# Mutating a nanobody against FAD:protein FMN transferase

The target is FAD:protein FMN transferase from Myxococcota: MAAAAPLPPRIRRTLELVYGVPGVTAARVWQWHNCVAVGVRPSSACAPAELLGRVEAAVSGLREADETWDFGLLDA

The starting binder is a nanobody, numbered sequentially rather than by an antibody scheme: QLQLVESGGGLVQAGGSMRLSCAASGSISGDVMGWHRQAPGKQRELVAAILDSIPFYDDSVKGRFTISRDNTKNTVYLQMNSLKVEDTAVYYCARWNEETNRIDYWGQGTQVTVSS

Backbone model:
Amino acid sequence: MAAAAPLPPRIRRTLELVYGVPGVTAARVWQWHNCVAVGVRPSSACAPAELLGRVEAAVSGLREADETWDFGLLDA
Amino acid sequence: QLQLVESGGGLVQAGGSMRLSCAASGSISGDVMGWHRQAPGKQRELVAAILDSIPFYDDSVKGRFTISRDNTKNTVYLQMNSLKVEDTAVYYCARWNEETNRIDYWGQGTQVTVSS
Repeated sequence: MAAAAPLPPRIRRTLELVYGVPGVTAARVWQWHNCVAVGVRPSSACAPAELLGRVEAAVSGLREADETWDFGLLDA
Repeated sequence: QLQLVESGGGLVQAGGSMRLSCAASGSISGDVMGWHRQAPGKQRELVAAILDSIPFYDDSVKGRFTISRDNTKNTVYLQMNSLKVEDTAVYYCARWNEETNRIDYWGQGTQVTVSS
């Protein structure tokens, strides 16, 4: 199967950082203009609120001043 | 080919409420869906979007608007409360295509007019 159009480098980098957080079993990142949404699925061993905090920290260096970032849990 | 049809727009006084619906002709489960608006003389801009159950809002509507979805009815909603004259616009439903990272379907729009 031909790959989908390449992810924008920033979305790819965001996903790389999110998947680097122990306890993340799945991730989706969406961006439109200055709005970014990050969804994760935690492993059964992780407290979701703590995982979301670590995910926010892991990607904090990517945030531009005029952006709104929202974090949450993916549906099961 | 997916078709998106908005409904629920009309005339409302400032401070009032209105609920928009976007009916899709096929499954929207797993899609990022959103509402955009275009006021006269302005560019179309994002109002709200939803990824799974994770909503996102433009700062200008946060706390006043609520996006939701019902995947069993292939429908997206925008509940608009505490409406202001500056919310006057044509509101468009949109589907984000994650494979191309672009919006690939737009509805035809529904007019919302907020009078003082």

All structures and binding effects described here are predicted by computer, not measured in a laboratory.

## Candidate 1: Glu98 to Asp

Glu98, in the binder's CDR3 loop, forms a salt bridge with target Arg28. With Asp in its place, the binder is expected to bind about as tightly.

The shorter side chain still reaches Arg28, which may explain the tie, while binder Leu46 loses contact with target Cys35. The starting design remains the parent sequence, the best design so far and the one that receives the next mutation.

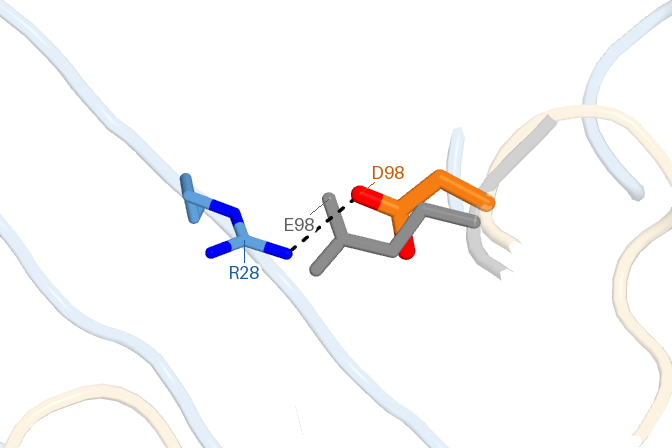
Glu98 to Asp beside target Arg28, with the old side chain gray, the new one orange and the target blue. In every panel, a dashed line is a polar contact in that particular model; the text counts only contacts that most of the models share.

## Candidate 2: Leu51 to Glu

Leu51, in the binder's CDR2, rests against target Arg28. The interaction made by the Glu variant is predicted to lose strength against the parent sequence, so the mutation is dropped.

An acid might seem a natural partner for arginine, but no reliable binding arrangement emerges. One possibility is that this position needs leucine's nonpolar surface more than a complementary charge.

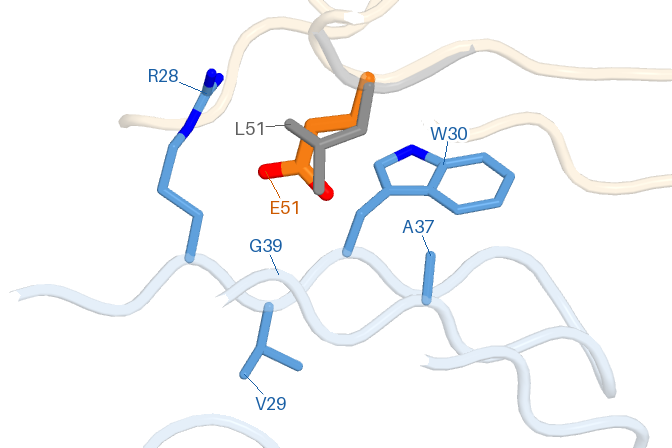
Leu51 to Glu, laid onto the parent's pose, with target Arg28, Val29, Trp30, Ala37 and Gly39.

## Candidate 3: Glu99 to Ala

The backbone of binder Glu99, in CDR3, hydrogen-bonds to the backbone of target Ala5. Predicted affinity for the Ala variant stays about the same, and the parent sequence stands.

Ala99 only grazes Ala5, suggesting that neither the hydrogen bond nor the acidic side chain contributes much.

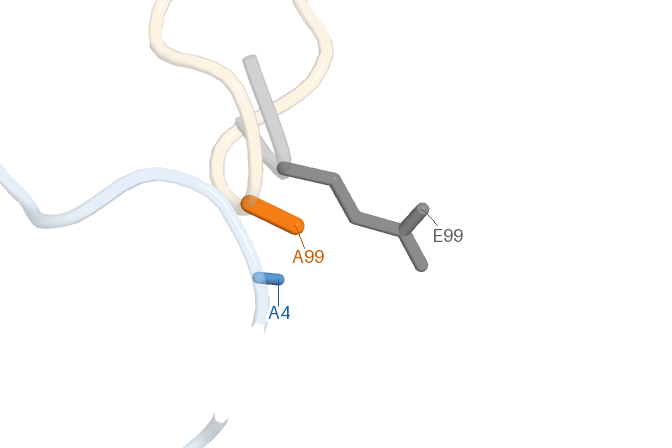
Glu99 to Ala, shown with target Ala4.

## Candidate 4: Ile103 to Phe

Ile103, in the binder's CDR3, lies against target Trp32. With Phe here, the binder is expected to bind more tightly, and this candidate becomes the parent sequence.

Phe103 touches both Trp30 and Trp32, which project from the same face of a target strand. A broad aromatic ring probably covers this pair better than isoleucine can. That appears to outweigh the contacts lost between binder His36, Leu46 and Ile54 and target Trp32, Cys35 and Leu73, respectively.

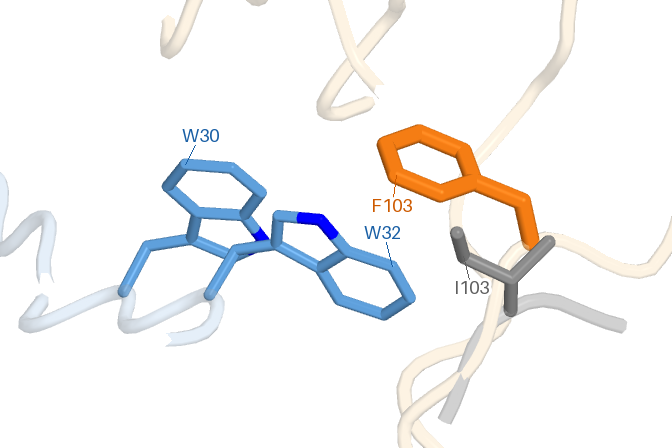
Ile103 to Phe beside target Trp30 and Trp32.

## Candidate 5: Ser53 to Lys

Binder Ser53, in CDR2, makes a hydrogen bond to target Asp75. The Lys variant's modelled interaction is weaker than that of the parent sequence, so Ser stays.

Lys53 lies along Asp75 and forms a salt bridge with it, so the contacts alone do not explain the loss. Perhaps the bridge fails to repay the cost of immobilizing a long side chain and stripping water from the charges.

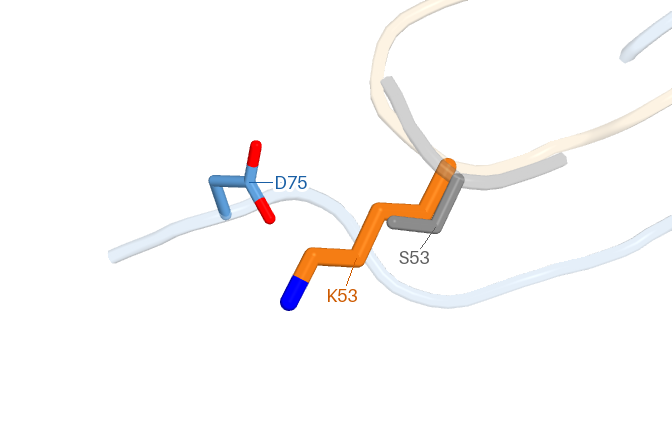
Ser53 to Lys beside target Asp75.

## Candidate 6: Phe56 to Tyr

Phe56, in the binder's CDR2, contacts target Trp30 and Cys35. Predicted affinity for the Tyr variant goes up, and the mutation joins Phe103 in the parent sequence.

Tyr56 keeps those contacts and also reaches target Trp32, while binder Ile54 gains contact with target Asp70. Tyrosine preserves the ring and adds a hydroxyl, but no new hydrogen bond appears, so fuller packing around the tryptophans is the likelier reason.

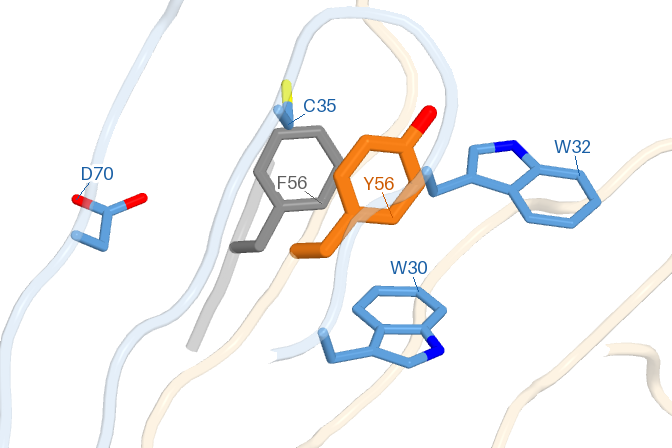
Phe56 to Tyr with target Trp30, Trp32, Cys35 and Asp70.

## Candidate 7: Leu51 to Tyr

In the current parent sequence, binder Leu51 touches target Arg28 and Ala37. With Tyr here, the binder is expected to bind far less tightly, and the mutation is discarded.

The variant cannot be placed on the target with confidence. A plausible reading is that the large, rigid ring does not fit the space leucine occupies against the target's strands.

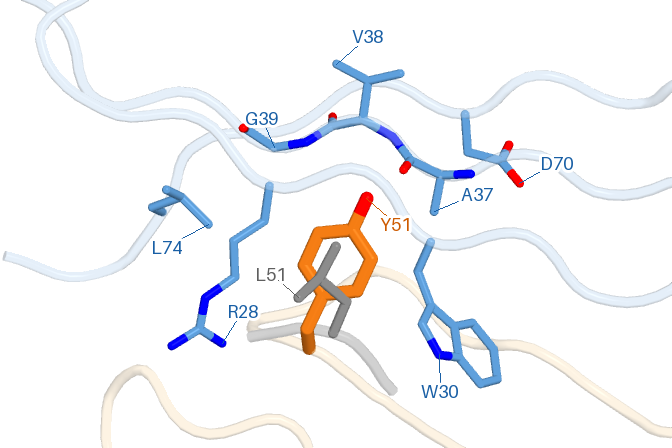
Leu51 to Tyr among target residues including Arg28, Trp30, Ala37 and Leu74.

## Candidate 8: Leu51 to Ile

The same binder leucine, next to target Arg28 and Ala37, now becomes its isomer. The Ile variant's interaction is predicted to lose a great deal of strength, so Leu51 remains.

Again there is no trustworthy pose to inspect. Isoleucine matches leucine in size and is similarly hydrophobic, but it branches closer to the backbone, which suggests that this position is sensitive to shape itself.

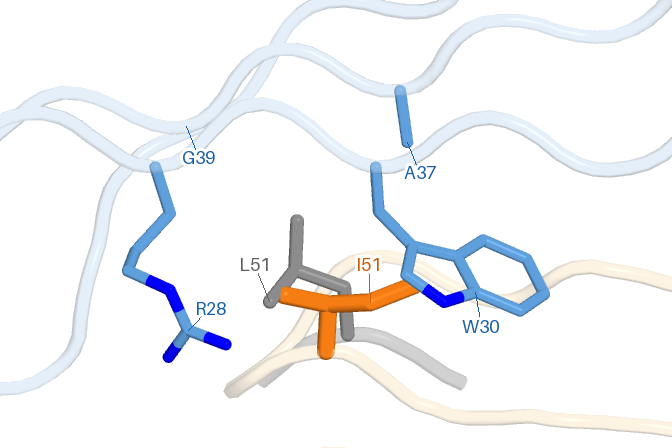
Leu51 to Ile with target Arg28, Trp30, Ala37 and Gly39.

## Candidate 9: Glu99 to Gly

Binder Glu99 has no consistent target contact in this parent sequence. Computed affinity for the Gly variant is essentially unchanged, and the mutation is not kept.

Gly99 makes a backbone hydrogen bond with target Ala5, while binder Ile54 loses its contact with target Asp70. As with Ala99, the bond to Ala5 seems to come or go with little consequence.

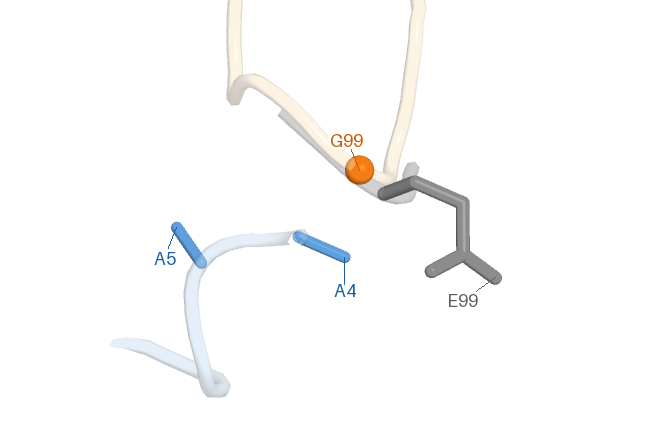
Glu99 to Gly beside target Ala4 and Ala5.

## Candidate 10: Asp52 to Ile

Asp52, in the binder's CDR2, sits against target loop residues Leu74 and Asp75. It hydrogen-bonds to the backbone of Asp75, although this brings two negative charges close together. With Ile instead, the binder is expected to bind less tightly, so Asp is retained.

Ile52 touches only Leu74. The charge repulsion is gone, but so are the hydrogen bond and the packing with Asp75, which are apparently worth more.

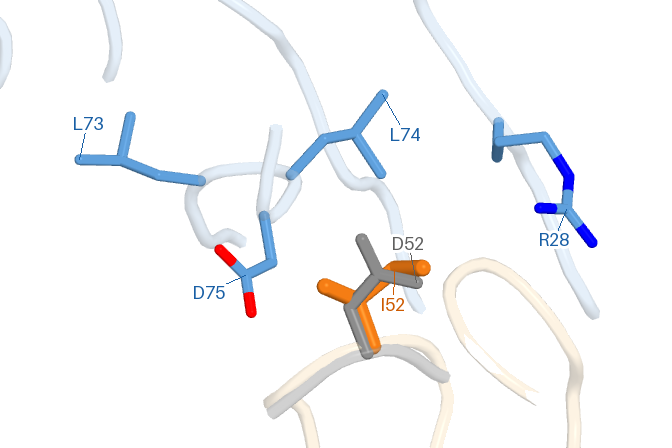
Asp52 to Ile with target Arg28, Leu73, Leu74 and Asp75.

## Candidate 11: Asp31 to Glu

Asp31, in the binder's CDR1, makes no lasting contact with the target. The Glu variant's predicted interaction gains strength over the parent sequence, and Glu31 is carried forward with Tyr56 and Phe103.

Glu31 keeps the negative charge on a longer side chain, but it has no stable partner on the target either. The contacts do not explain this gain.

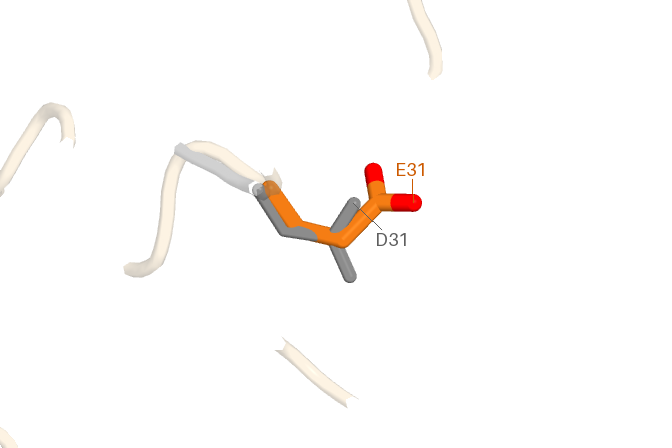
Asp31 to Glu, with no target residue near enough to draw.

## Candidate 12: Leu51 to Asp

Binder Leu51 leans on target Arg28 in the new parent sequence. Predicted affinity for the Asp variant goes down, and the mutation is set aside.

Asp51 keeps contact with Arg28 and adds a salt bridge, but the binder sits differently on the target. As with the other replacements here, leucine's nonpolar shape may be what supports the parent's arrangement, and a charge pair does not seem to compensate.

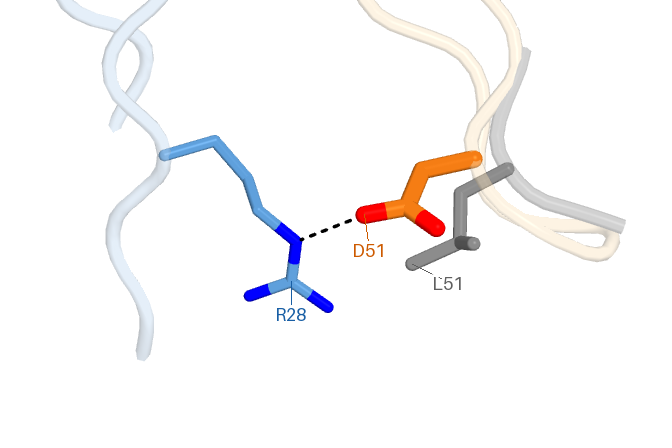
Leu51 to Asp beside target Arg28, with the parent binder laid onto the new pose.

## Candidate 13: Glu99 to Ala

In the parent sequence carrying Glu31, binder Glu99 again shares a backbone hydrogen bond with target Ala5. With Ala here, the binder is expected to bind about as tightly, and Glu stays.

Ala99 makes only glancing contact with Ala5. This repeats the earlier result and supports the idea that this side chain matters little.

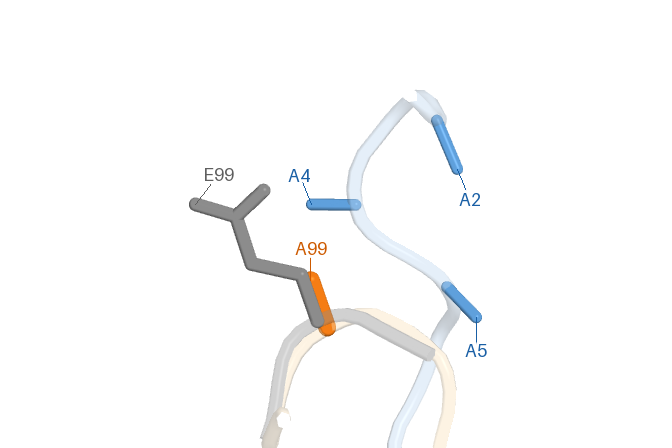
Glu99 to Ala with target Ala2, Ala4 and Ala5.

## Candidate 14: Asp52 to Pro

Binder Asp52 still contacts target Leu74 and Asp75 and hydrogen-bonds to the latter's backbone. The Pro variant's modelled interaction is far weaker than that of the parent sequence, so it is rejected.

No dependable pose is found. Like isoleucine, proline lacks a side chain that can hydrogen-bond. It also restricts the backbone, and a distorted CDR2 could account for the larger loss.

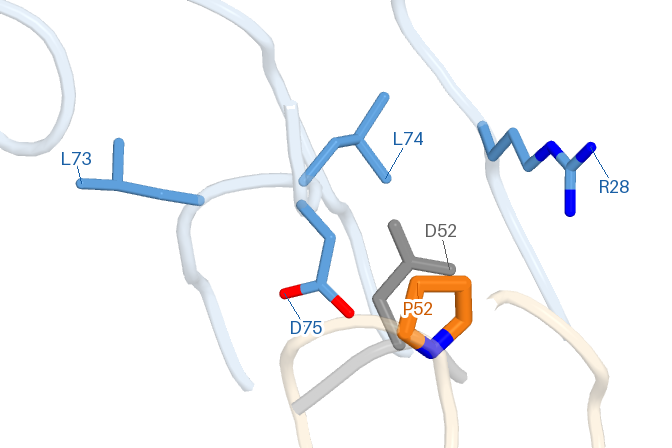
Asp52 to Pro with target Arg28, Leu73, Leu74 and Asp75.

## Candidate 15: Gly30 to Asp

Gly30, in the binder's CDR1, hydrogen-bonds through its backbone to target Arg28. Predicted affinity for the Asp variant stays roughly level, leaving the parent sequence unchanged.

Asp30 gives up that bond and forms a salt bridge with target Arg41, while binder Leu46 gains contact with target Trp30. The gains and the loss may simply cancel.

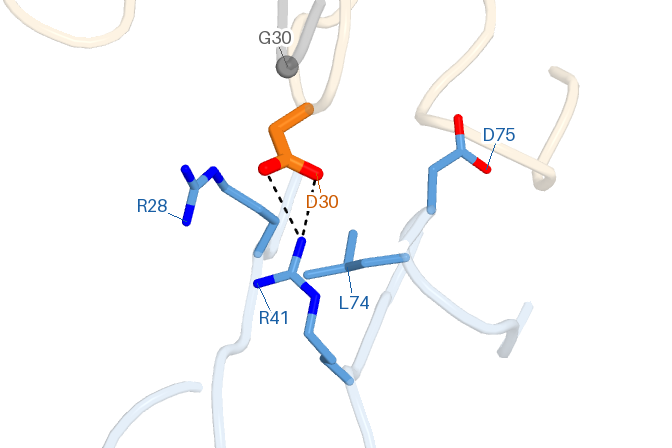
Gly30 to Asp with target Arg28, Arg41, Leu74 and Asp75.

## Candidate 16: Glu98 to Asp

Binder Glu98 still forms its salt bridge with target Arg28, now in a parent sequence containing Glu31, Tyr56 and Phe103. With Asp here, the binder is expected to bind more tightly, and the mutation is kept.

Asp98 preserves the bridge, and binder Leu51 gains contact with target Leu74. The same mutation makes little difference in the starting design, so its value appears to depend on the surrounding sequence. The shorter acid may let this binder settle more closely, though which earlier mutation enables that is unknown.

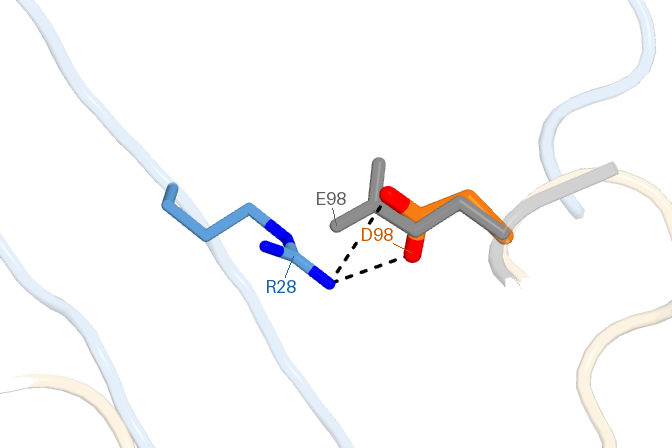
Glu98 to Asp beside target Arg28.

## The resulting design and its interface

The best design overall combines Asp31 to Glu, Phe56 to Tyr, Glu98 to Asp and Ile103 to Phe, and is predicted to bind far more tightly than the starting nanobody. Its interface is modelled with confidence.

Its sequence is: QLQLVESGGGLVQAGGSMRLSCAASGSISGEVMGWHRQAPGKQRELVAAILDSIPYYDDSVKGRFTISRDNTKNTVYLQMNSLKVEDTAVYYCARWNDETNRFDYWGQGTQVTVSS

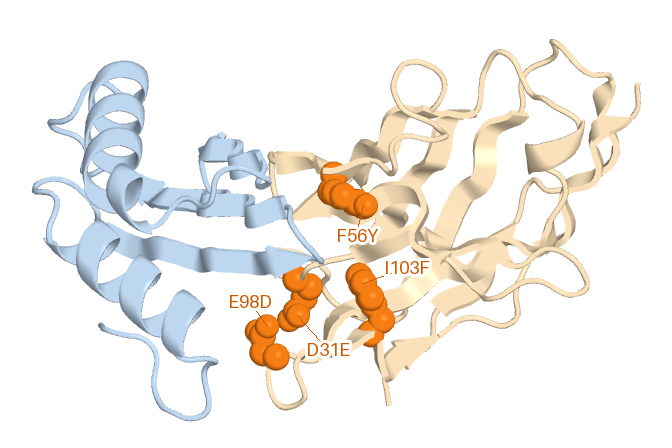
The whole final complex, with the target pale blue, the binder pale orange and the side chains that differ from the start as orange spheres.

The predictions favor aromatic coverage of target Trp30 and Trp32. Binder Tyr56, Trp96 and Phe103 each touch both, with nonpolar Val32, Leu46 and Ala49 alongside. Of these positions, only 56 and 103 are tested by mutation.

Around target Arg28, the favored binder has an acid at position 98, preferably Asp in this background, a backbone hydrogen bond from Gly30, and leucine at 51. Near target Leu73 to Asp75, small hydrogen-bonding residues are preferred, namely binder Asp52 and Ser53. Glu is favored at binder position 31 for no visible reason, while position 99 accepts Glu, Ala or Gly.

The predictions argue against replacing binder Leu51 with an acid, a bulky ring or even isoleucine, against Ile or Pro at 52, and against Lys at 53. None of the newly added salt bridges brings a predicted gain. What the predictions favor is modest change that preserves the existing polar contacts and extends packing over the target's tryptophans.